Scientist: The target is an SMP-30/Gluconolaconase/LRE-like region-containing protein from Actinomycetes: MRVLLAAMAVLVLFTGTAQAKPRHIEARSPSLHPEGVAWDLSRGQFLVSSLRHGTVSLVGTNGRVRPLVTGTHMVSTFGLQVDGGRLLVAYGDIGFGERSVPGQSGLGIFDLRTGRALKYVDIPNGANDIAVDPRGNAYVTGALGDTIWKVGRDGTVTPFARDSRLGGPSIGNNGIAWDPRGFLVTGHYTDGTLFKVTQNHVEELPAPKLPGADGLTLTPQGLVVVTNGLAAPGRNAVTLLDTRTWQVKSQRDWKTAPTTAARTPHGTYVLSGRVDLLVRGETTDEFSLDR

The starting design is an 89-residue minibinder: MKKKERKKKIKAYLQQMIFLFFIFFHQIGEKFKELMDSDDDDGDDETRKKKLKKLIKMIKVFLKQFKKLLKQFKKFLKKVKEEEEDEEE

Modelled complex:
Amino acid sequence: MRVLLAAMAVLVLFTGTAQAKPRHIEARSPSLHPEGVAWDLSRGQFLVSSLRHGTVSLVGTNGRVRPLVTGTHMVSTFGLQVDGGRLLVAYGDIGFGERSVPGQSGLGIFDLRTGRALKYVDIPNGANDIAVDPRGNAYVTGALGDTIWKVGRDGTVTPFARDSRLGGPSIGNNGIAWDPRGFLVTGHYTDGTLFKVTQNHVEELPAPKLPGADGLTLTPQGLVVVTNGLAAPGRNAVTLLDTRTWQVKSQRDWKTAPTTAARTPHGTYVLSGRVDLLVRGETTDEFSLDR
Amino acid sequence: MKKKERKKKIKAYLQQMIFLFFIFFHQIGEKFKELMDSDDDDGDDETRKKKLKKLIKMIKVFLKQFKKLLKQFKKFLKKVKEEEEDEEE
């Protein structure tokens, strides 16, 4: 009895000491420059995009990188989302890829398990980021236009909301998140305004302006807003907003230009893909994820 | 290529050019601010020279990207002209 209980206690302690996940993950892959990140719960790994290669790679919490989506159709990849067994990828040509298909802008749908392409659909006006509702509809921002696009599970693309405040002569609607209360939240990159969006309706949220608003990530603690100064004036920072009041709960400065974040069981990790180097005509093989 | 599809392609080229212009202008402005701030130090000529060299390199990279995009646009327009001439025959 006592030996069996001691053995069970040792086994429980051994299994209960599952490795703590690092707060800082350094990763390396040739000139990847990821802009988008998602969590693949089925693998316990990150998925990262590539501005340079137009791929999607798996990144372990130990920083090991391996390919998942490797074709040459997508010039650059941006926002990523996991929806059950599907991987959704915003892609296009914004001038930083190793290939060129001028004007390319779309949503790629892939089998999450295999990385095999299931469908590509065109998205007007510079597809950038993706939110998914509980029914599997995708909502894609058009950063160079005034429209958020809805993509049904069958691949049908329709305008979800069109409003001049989502666009302008500058880079507009960029990050996007689904709020379980039944609406989208999107940010205007250049002016930092946050909007609540429902079918054909756009409403400004009572949040402070966060110029450079890029990725939006909903968490139990609130809305994580990642800001940068990559393409307009903006602070390299991560801001947490209360989703009842839309006021700032916390804000942290970031040393390099962060673009977005992924919620994981181990915390919310912020991506630093060194896009700041790429837009200046430089490159590096290193990128990081930080919680 | 259909007339409607041609219009969409032209718009997409123009949007990409405008996007690159906004990024380039912003990044050059940030680099220029860094250079102007260092001039107040009355400082190390090698540091100022290094910052100026980086600014010039960034400008060259932008001009190369913009020139490449313009060349691709001209090639697209030439292809459109050839298709129109074939359709007339």
């Amino acid at each position: 009895m006592r030996v069996l209980l001691a053995a069970m206690a040792v086994l429980v302690l051994f299994t209960g000491t599952a490795q703590a996940k690092p707060r800082h993950i350094e990763a390396r892959s040739p000139s990847l420059h990821p802009e988008g990140v998602a969590w693949d719960l089925s693998r316990g790994q990150f998925l990262v995009s590539s501005l340079r290669h137009g791929t999607v790679s798996l990144v372990g919490t130990n920083g090991r990188v391996r390919p998942l989506v490797t074709g040459t159709h997508m010039v650059s990849t941006f926002g990523l989302q996991v929806d059950g067994g599907r991987l959704l990828v915003a892609y296009g040509d914004i001038g930083f890829g190793e290939r060129s298909v001028p004007g390319q802008s779309g949503l790629g749908i892939f089998d999450l398990r295999t990385g095999r392409a299931l469908k590509y659909v065109d998205i007007p006006n510079g597809a950038n980021d993706i939110a998914v509702d509980p029914r599997g509809n995708a909502y894609v921002t058009g950063a160079l236009g005034d429209t958020i696009w809805k993509v049904g599970r069958d691949g049908t693309v329709t305008p979800f909301a069109r409003d001049s405040r989502l666009g302008g002569p500058s880079i507009g609607n960029n990050g996007i998140a689904w709020d379980p209360r039944g609406f989208l939240v999107t940010g205007h990159y250049t002016d930092g305004t946050l909007f609540k969006v429902t079918q054909n309706h756009v409403e400004e949220l009572p949040a402070p302006k966060l110029p450079g608003a890029d990725g939006l990530t909903l968490t139990p603690q609130g809305l994580v807003v990642v800001t940068n100064g990559l393409a307009a004036p903006g602070r390299n920072a991560v801001t947490l907003l209360d989703t009842r009041t839309w006021q700032v709960k916390s804000q942290r400065d970031w040393k390099t230009a962060p673009t977005t974040a992924a919620r994981t069981p181990h915390g919310t990790y912020v991506l630093s893909g060194r896009v700041d180097l790429l837009v200046r005509g430089e490159t590096t093989d290193e990128f990081s994820l930080d919680r | 290529m259909k007339k409607k599809e041609r219009k969409k392609k032209i718009k997409a080229y123009l949007q990409q050019m405008i996007f690159l212009f906004f990024i380039f202008f912003h990044q050059i402005g940030e680099k220029f601010k860094e250079l102007m701030d260092s001039d107040d130090d009355d400082g190390d000529d090698e540091t100022r020279k290094k910052k100026l060299k980086k600014l010039i390199k960034m400008i060259k990279v932008f001009l190369k990207q913009f020139k490449k995009l313009l060349k691709q646009f001209k090639k697209f327009l030439k292809k459109v002209k050839e298709e129109e001439e074939d359709e007339e025959e």

Where do they meet?

Colleague: Two binder helices lie across a site made mostly of loops. The target offers nonpolar side chains such as Ile94, Phe96, Pro102 and Leu144, exposed backbone for hydrogen bonding, and a helix bearing Val279 and Arg280. Every structure and binding effect here comes from computation, not experiment.

Scientist: What does Phe19Leu/Gln27Asn do in the binder's first helix?

Colleague: It gives a predicted gain and becomes the parent, the design that further mutations build on. Leu19 covers the same target residues as phenylalanine, Ile94, Leu144 and Ile171, so that patch seems not to need a ring. Asn27 keeps the hydrogen bond to the target's Leu230 backbone and the contact with Val279, but now rests against Arg280 instead of hydrogen bonding to it. The contacts don't clearly explain the gain.

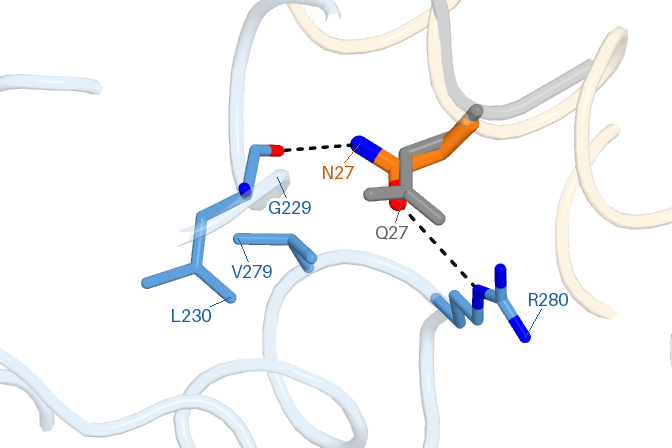
Gln27Asn near target Leu230, Val279 and Arg280, with the old side chain gray, the new one orange and target residues blue. Throughout, dashed lines are the polar contacts of just the one model drawn; the text follows the consensus of the predictions, so the two can differ.

Scientist: And Tyr13Phe/Leu20Phe/Lys31Ala/Val61Phe?

Colleague: Predicted binding is improved, and all four carry forward. Leu20 only grazes the target, whereas Phe20 lies against its Gly95 and Phe96. From the second helix, Phe61 reaches target Phe96 and Arg280 as well as Gly281, which valine already contacts. Ala31 removes a positive charge near the target's Arg280, and Phe13 retains tyrosine's contact with target Pro102. Aromatic packing and reduced repulsion are both plausible causes, but neither is isolated.

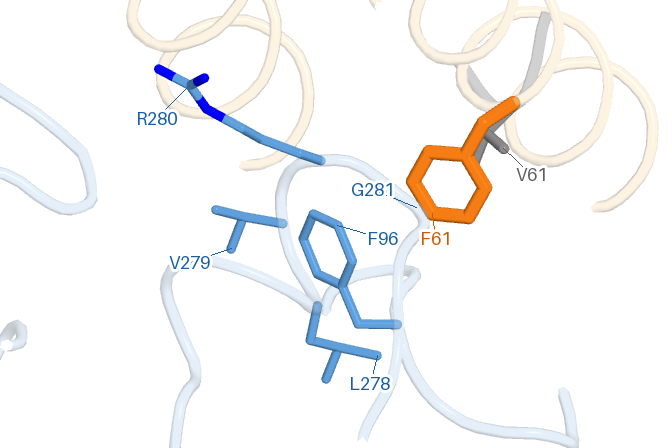
Val61Phe with target Phe96, Arg280 and Gly281.

Scientist: How does Phe13Leu/Phe20Val/Glu34Met/Gln72Leu compare?

Colleague: This variant is predicted to bind more weakly, so the parent stays. Leu13 and Leu72 preserve contact with target Pro102. However, Val20 falls short of the target's Phe96, and uncharged Met34 gives up glutamate's salt bridge to target Arg280. Either loss could contribute.

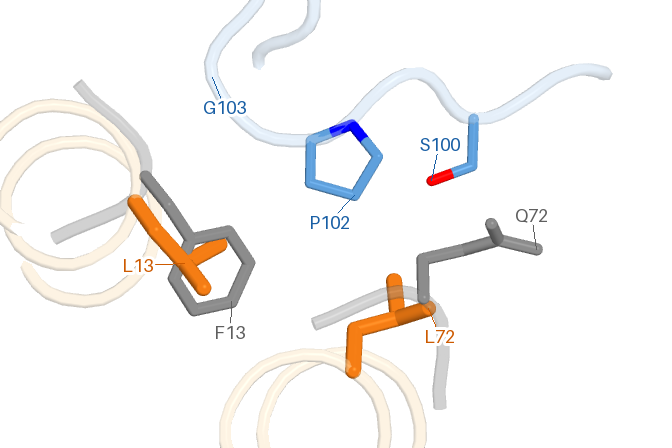
Phe13Leu/Gln72Leu with target Ser100, Pro102 and Gly103.

Scientist: What about Lys9Arg, early in the first helix?

Colleague: Predicted binding is essentially unchanged, and lysine stays. Both side chains are positive, and neither makes a steady target contact in this setting.

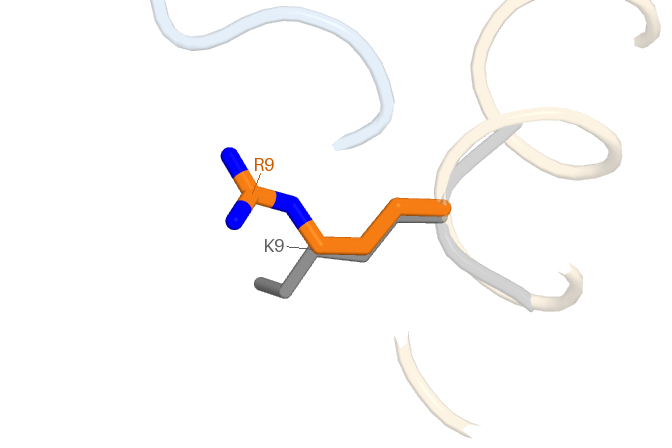
Lys9Arg, with no target residue near enough to be shown.

Scientist: What happens with Gln15Lys/Met58Arg, one mutation in each helix?

Colleague: The pair is computed to be unfavorable and is dropped. Lys15 preserves glutamine's hydrogen bonds to target Asn125 and the Leu144 backbone. Arg58, like methionine, lies against the target's Arg280, but now puts two positive charges together. The binder's salt bridge to that arginine also shifts from Glu34 to Glu30. Repulsion is a reasonable suspect, though Lys15 may share the responsibility.

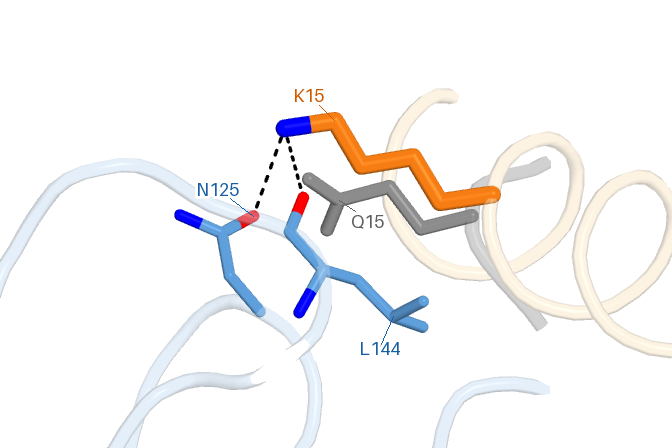
Gln15Lys with target Asn125 and Leu144.

Scientist: And Asn27Trp?

Colleague: It is computed to be about neutral, so asparagine remains. Tryptophan keeps the hydrogen bond to the target's Leu230 backbone and extends its packing beyond Val279 to Leu230, Asp276 and Arg280. Meanwhile, binder Glu34 loses its salt bridge, which might offset the added contact. There appears to be room here for a large side chain.

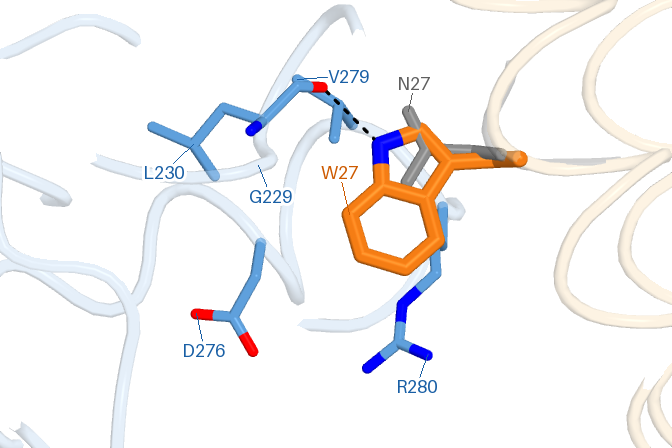
Asn27Trp with target Leu230, Asp276, Val279 and Arg280.

Scientist: What comes of Lys11Tyr/His26Arg in the first helix?

Colleague: There is no clear predicted gain or loss, and neither is kept. Lysine and tyrosine at 11 both merely brush target Asn125. Arg26 keeps histidine's hydrogen bond to the target's Gly229 backbone and adds one to Ala232, but loses the packing against Pro233. That may be an even trade.

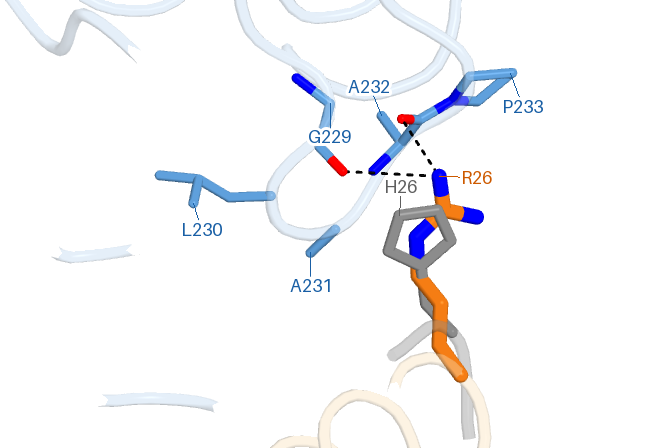
His26Arg with the target loop from Gly229 to Pro233.

Scientist: How about the neighboring pair Phe22Val/Ile23Tyr?

Colleague: Predicted binding stays about level, and the parent is retained. Val22 still touches target Ile171 but lacks phenylalanine's reach to Pro169 and Ser170. Tyr23 keeps isoleucine's contacts with target Phe96, Ala231 and Val279, and adds Leu230. The changes may cancel, or each may matter little.

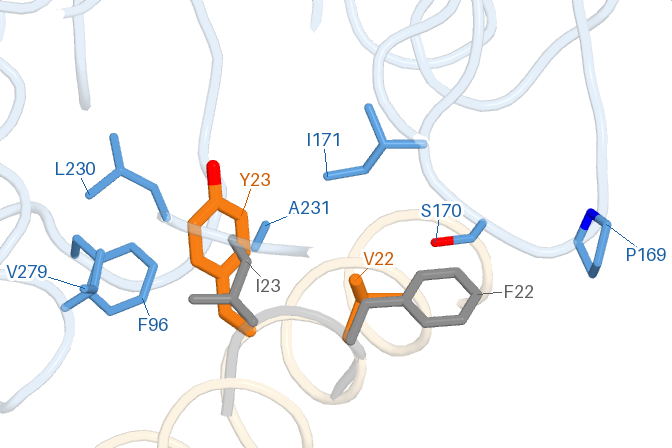
Phe22Val/Ile23Tyr with target Phe96, Ser170, Ile171, Leu230 and Val279.

Scientist: What does reversing a charge with Lys11Asp do?

Colleague: It leaves predicted binding much the same and is not adopted. Lysine's glancing contact with target Asn125 disappears, and aspartate finds no steady partner. Together with the tyrosine variant, this suggests position 11 is peripheral.

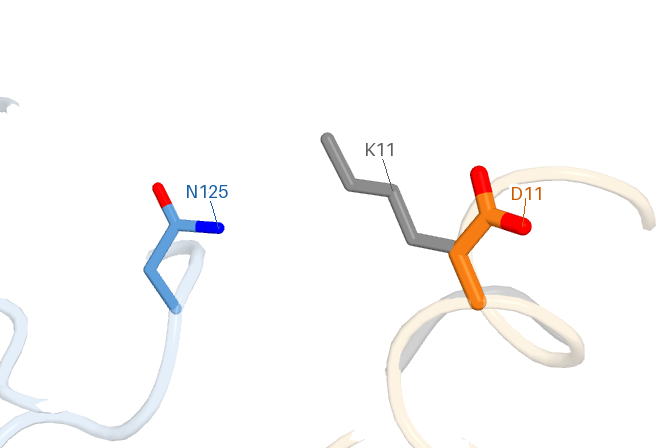
Lys11Asp with target Asn125.

Scientist: And Gln15Phe/Gln16Lys/His26Thr/Met58Tyr?

Colleague: That brings a large predicted loss, and the parent stands. The variant cannot be placed reliably on the target, so only the old contacts offer clues. In the parent, Gln15 hydrogen bonds to target Asn125 and Leu144, Gln16 to target Asp93 and Gly103, and His26 to target Gly229, while Met58 leans on target Arg280. Most of those bonds involve backbone, which demands suitable reach and direction from a partner. Disturbing them together may be costly, but no single mutation can be blamed.

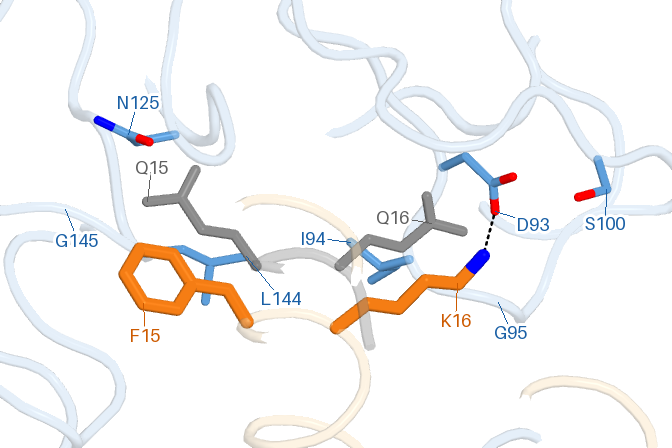
Gln15Phe/Gln16Lys with target Asp93, Ile94, Asn125 and Leu144.

Scientist: What is the result for Phe20Arg/Asn27Asp/Ala31Val/Phe61Trp?

Colleague: It is predicted to bind far more weakly and is discarded. Its modelled position is too uncertain to assign contacts. Arg20 would bring a charge where phenylalanine covers target Gly95 and Phe96. Asp27 lacks the amide donor that asparagine can offer the target's Leu230 backbone, and Trp61 might crowd the space beside target Phe96. Ala31 has little contact to lose. These remain inferences from the parent.

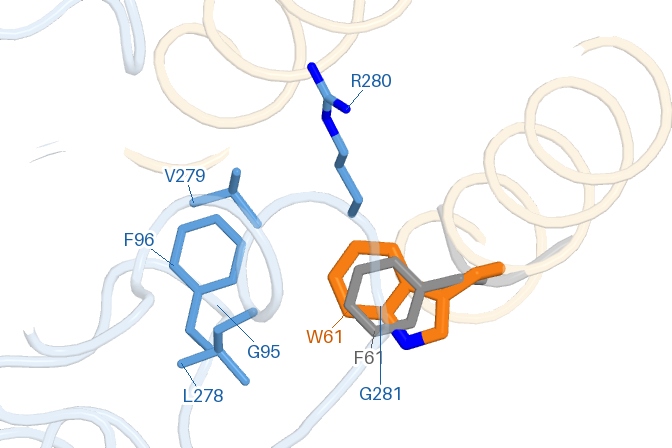
Phe61Trp with target Gly95, Phe96, Arg280 and Gly281.

Scientist: What about Phe20Val/Asn27Ser?

Colleague: Predicted binding is greatly reduced, so neither carries forward. Val20 loses the contact with target Phe96, as does the binder's unchanged Phe61, although its Phe24 now touches that ring. Ser27 seems too short for the hydrogen bond to target Leu230 that glutamine, asparagine and tryptophan all make. Both variants containing Val20 show predicted losses, but each includes other mutations.

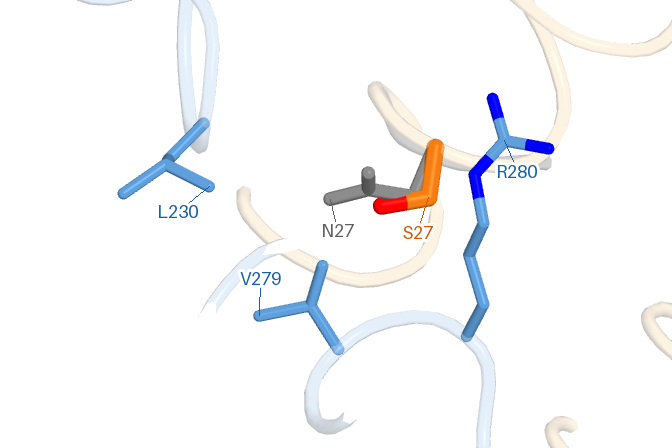
Asn27Ser with target Leu230, Val279 and Arg280.

Scientist: And Leu69Asn, in the second helix?

Colleague: It is computed to be favorable and joins the parent. Leucine only skims target Asp93 and Ser100, whereas asparagine hydrogen bonds to Ser100. Nearby, binder Gln65 and Lys68 gain bonds to the target backbone at Gly97 and Glu98, respectively, though Lys68 also approaches the target's positive Arg52. This mutation comes alone, so it earns the credit, probably because a small amide suits this polar loop better than a hydrocarbon does.

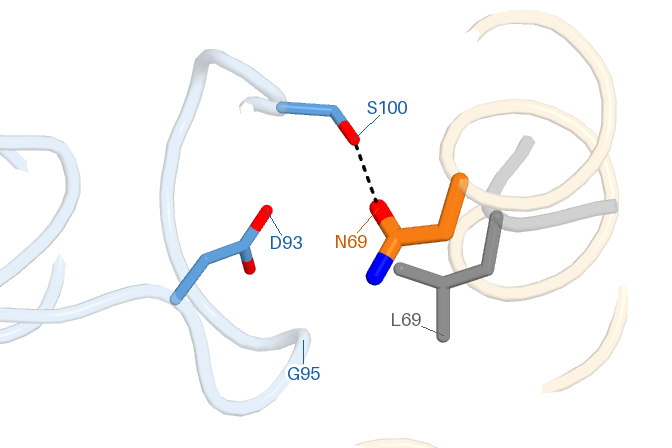
Leu69Asn with target Asp93, Gly95 and Ser100.

Scientist: How does Ala12Leu/Gln72Ala fare?

Colleague: The variant is predicted to bind more tightly, and both mutations are kept. Leu12 sits against target Gly103 as alanine does, and Ala72 retains glutamine's contacts with target Ser100 and Pro102. Elsewhere, binder Lys9 meets target Gly103, and binder Gln16 gains a bond to the target's Gln104 backbone. Binder Lys68 switches its backbone bond from target Glu98 to Arg99 and is no longer close to Arg52. These adjustments may explain the gain, but the two mutations' shares are unknown.

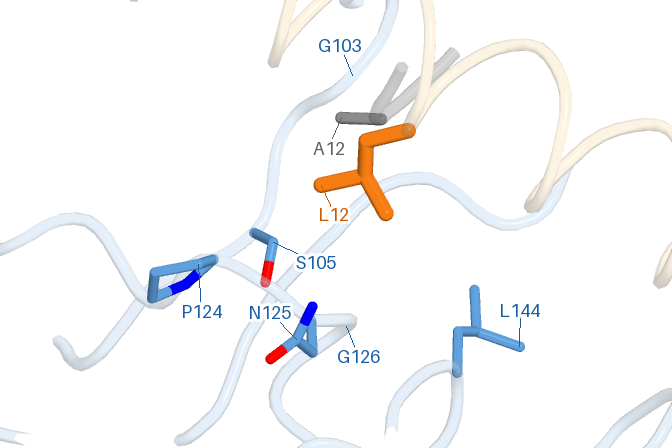
Ala12Leu with target Gly103, Ser105, Pro124 and Asn125.

Scientist: Which design is best overall?

Colleague: That latest parent, with a large predicted gain over the start and a confidently modelled interface. It carries Ala12Leu/Tyr13Phe/Phe19Leu/Leu20Phe/Gln27Asn/Lys31Ala/Val61Phe/Leu69Asn/Gln72Ala.

Its sequence is: MKKKERKKKIKLFLQQMILFFFIFFHNIGEAFKELMDSDDDDGDDETRKKKLKKLIKMIKFFLKQFKKNLKAFKKFLKKVKEEEEDEEE

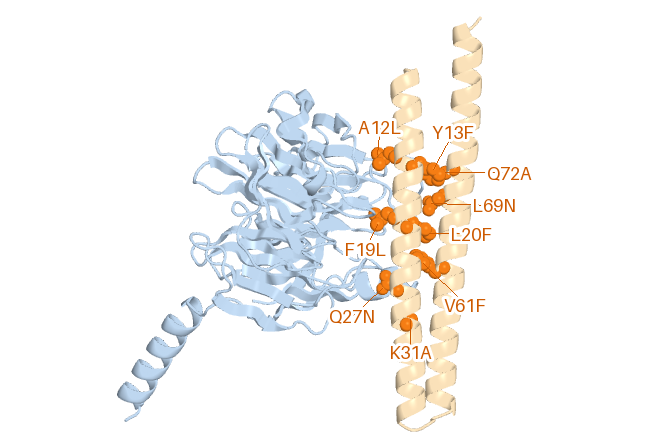
The final complex, with the target pale blue, the binder pale orange and side chains that differ from the start as orange spheres.

Scientist: So what does this target want from a binder?

Colleague: The predictions favor a nonpolar center, with binder Phe20, Ile23, Phe61 and Phe62 surrounding target Phe96, and binder Leu19 covering target Ile94, Leu144 and Ile171. Around it, they favor side chains able to hydrogen bond to loop backbone, supplied by binder Gln15, Gln16, His26, Asn27, Gln65 and Lys68, plus Asn69 for the target's Ser100. Leucine at binder position 12, paired with alanine at 72, suits that same loop. Near target Arg280, the favored arrangement is neutral binder residues at 31 and 58 and an acidic one at 34.

The predictions argue against small or charged residues at 20, serine or aspartate at 27, positive charge at 58, and replacing several hydrogen-bonding residues at once, although each warning rests on combined mutations. Extra contact alone, as with tryptophan at 27, need not improve predicted binding.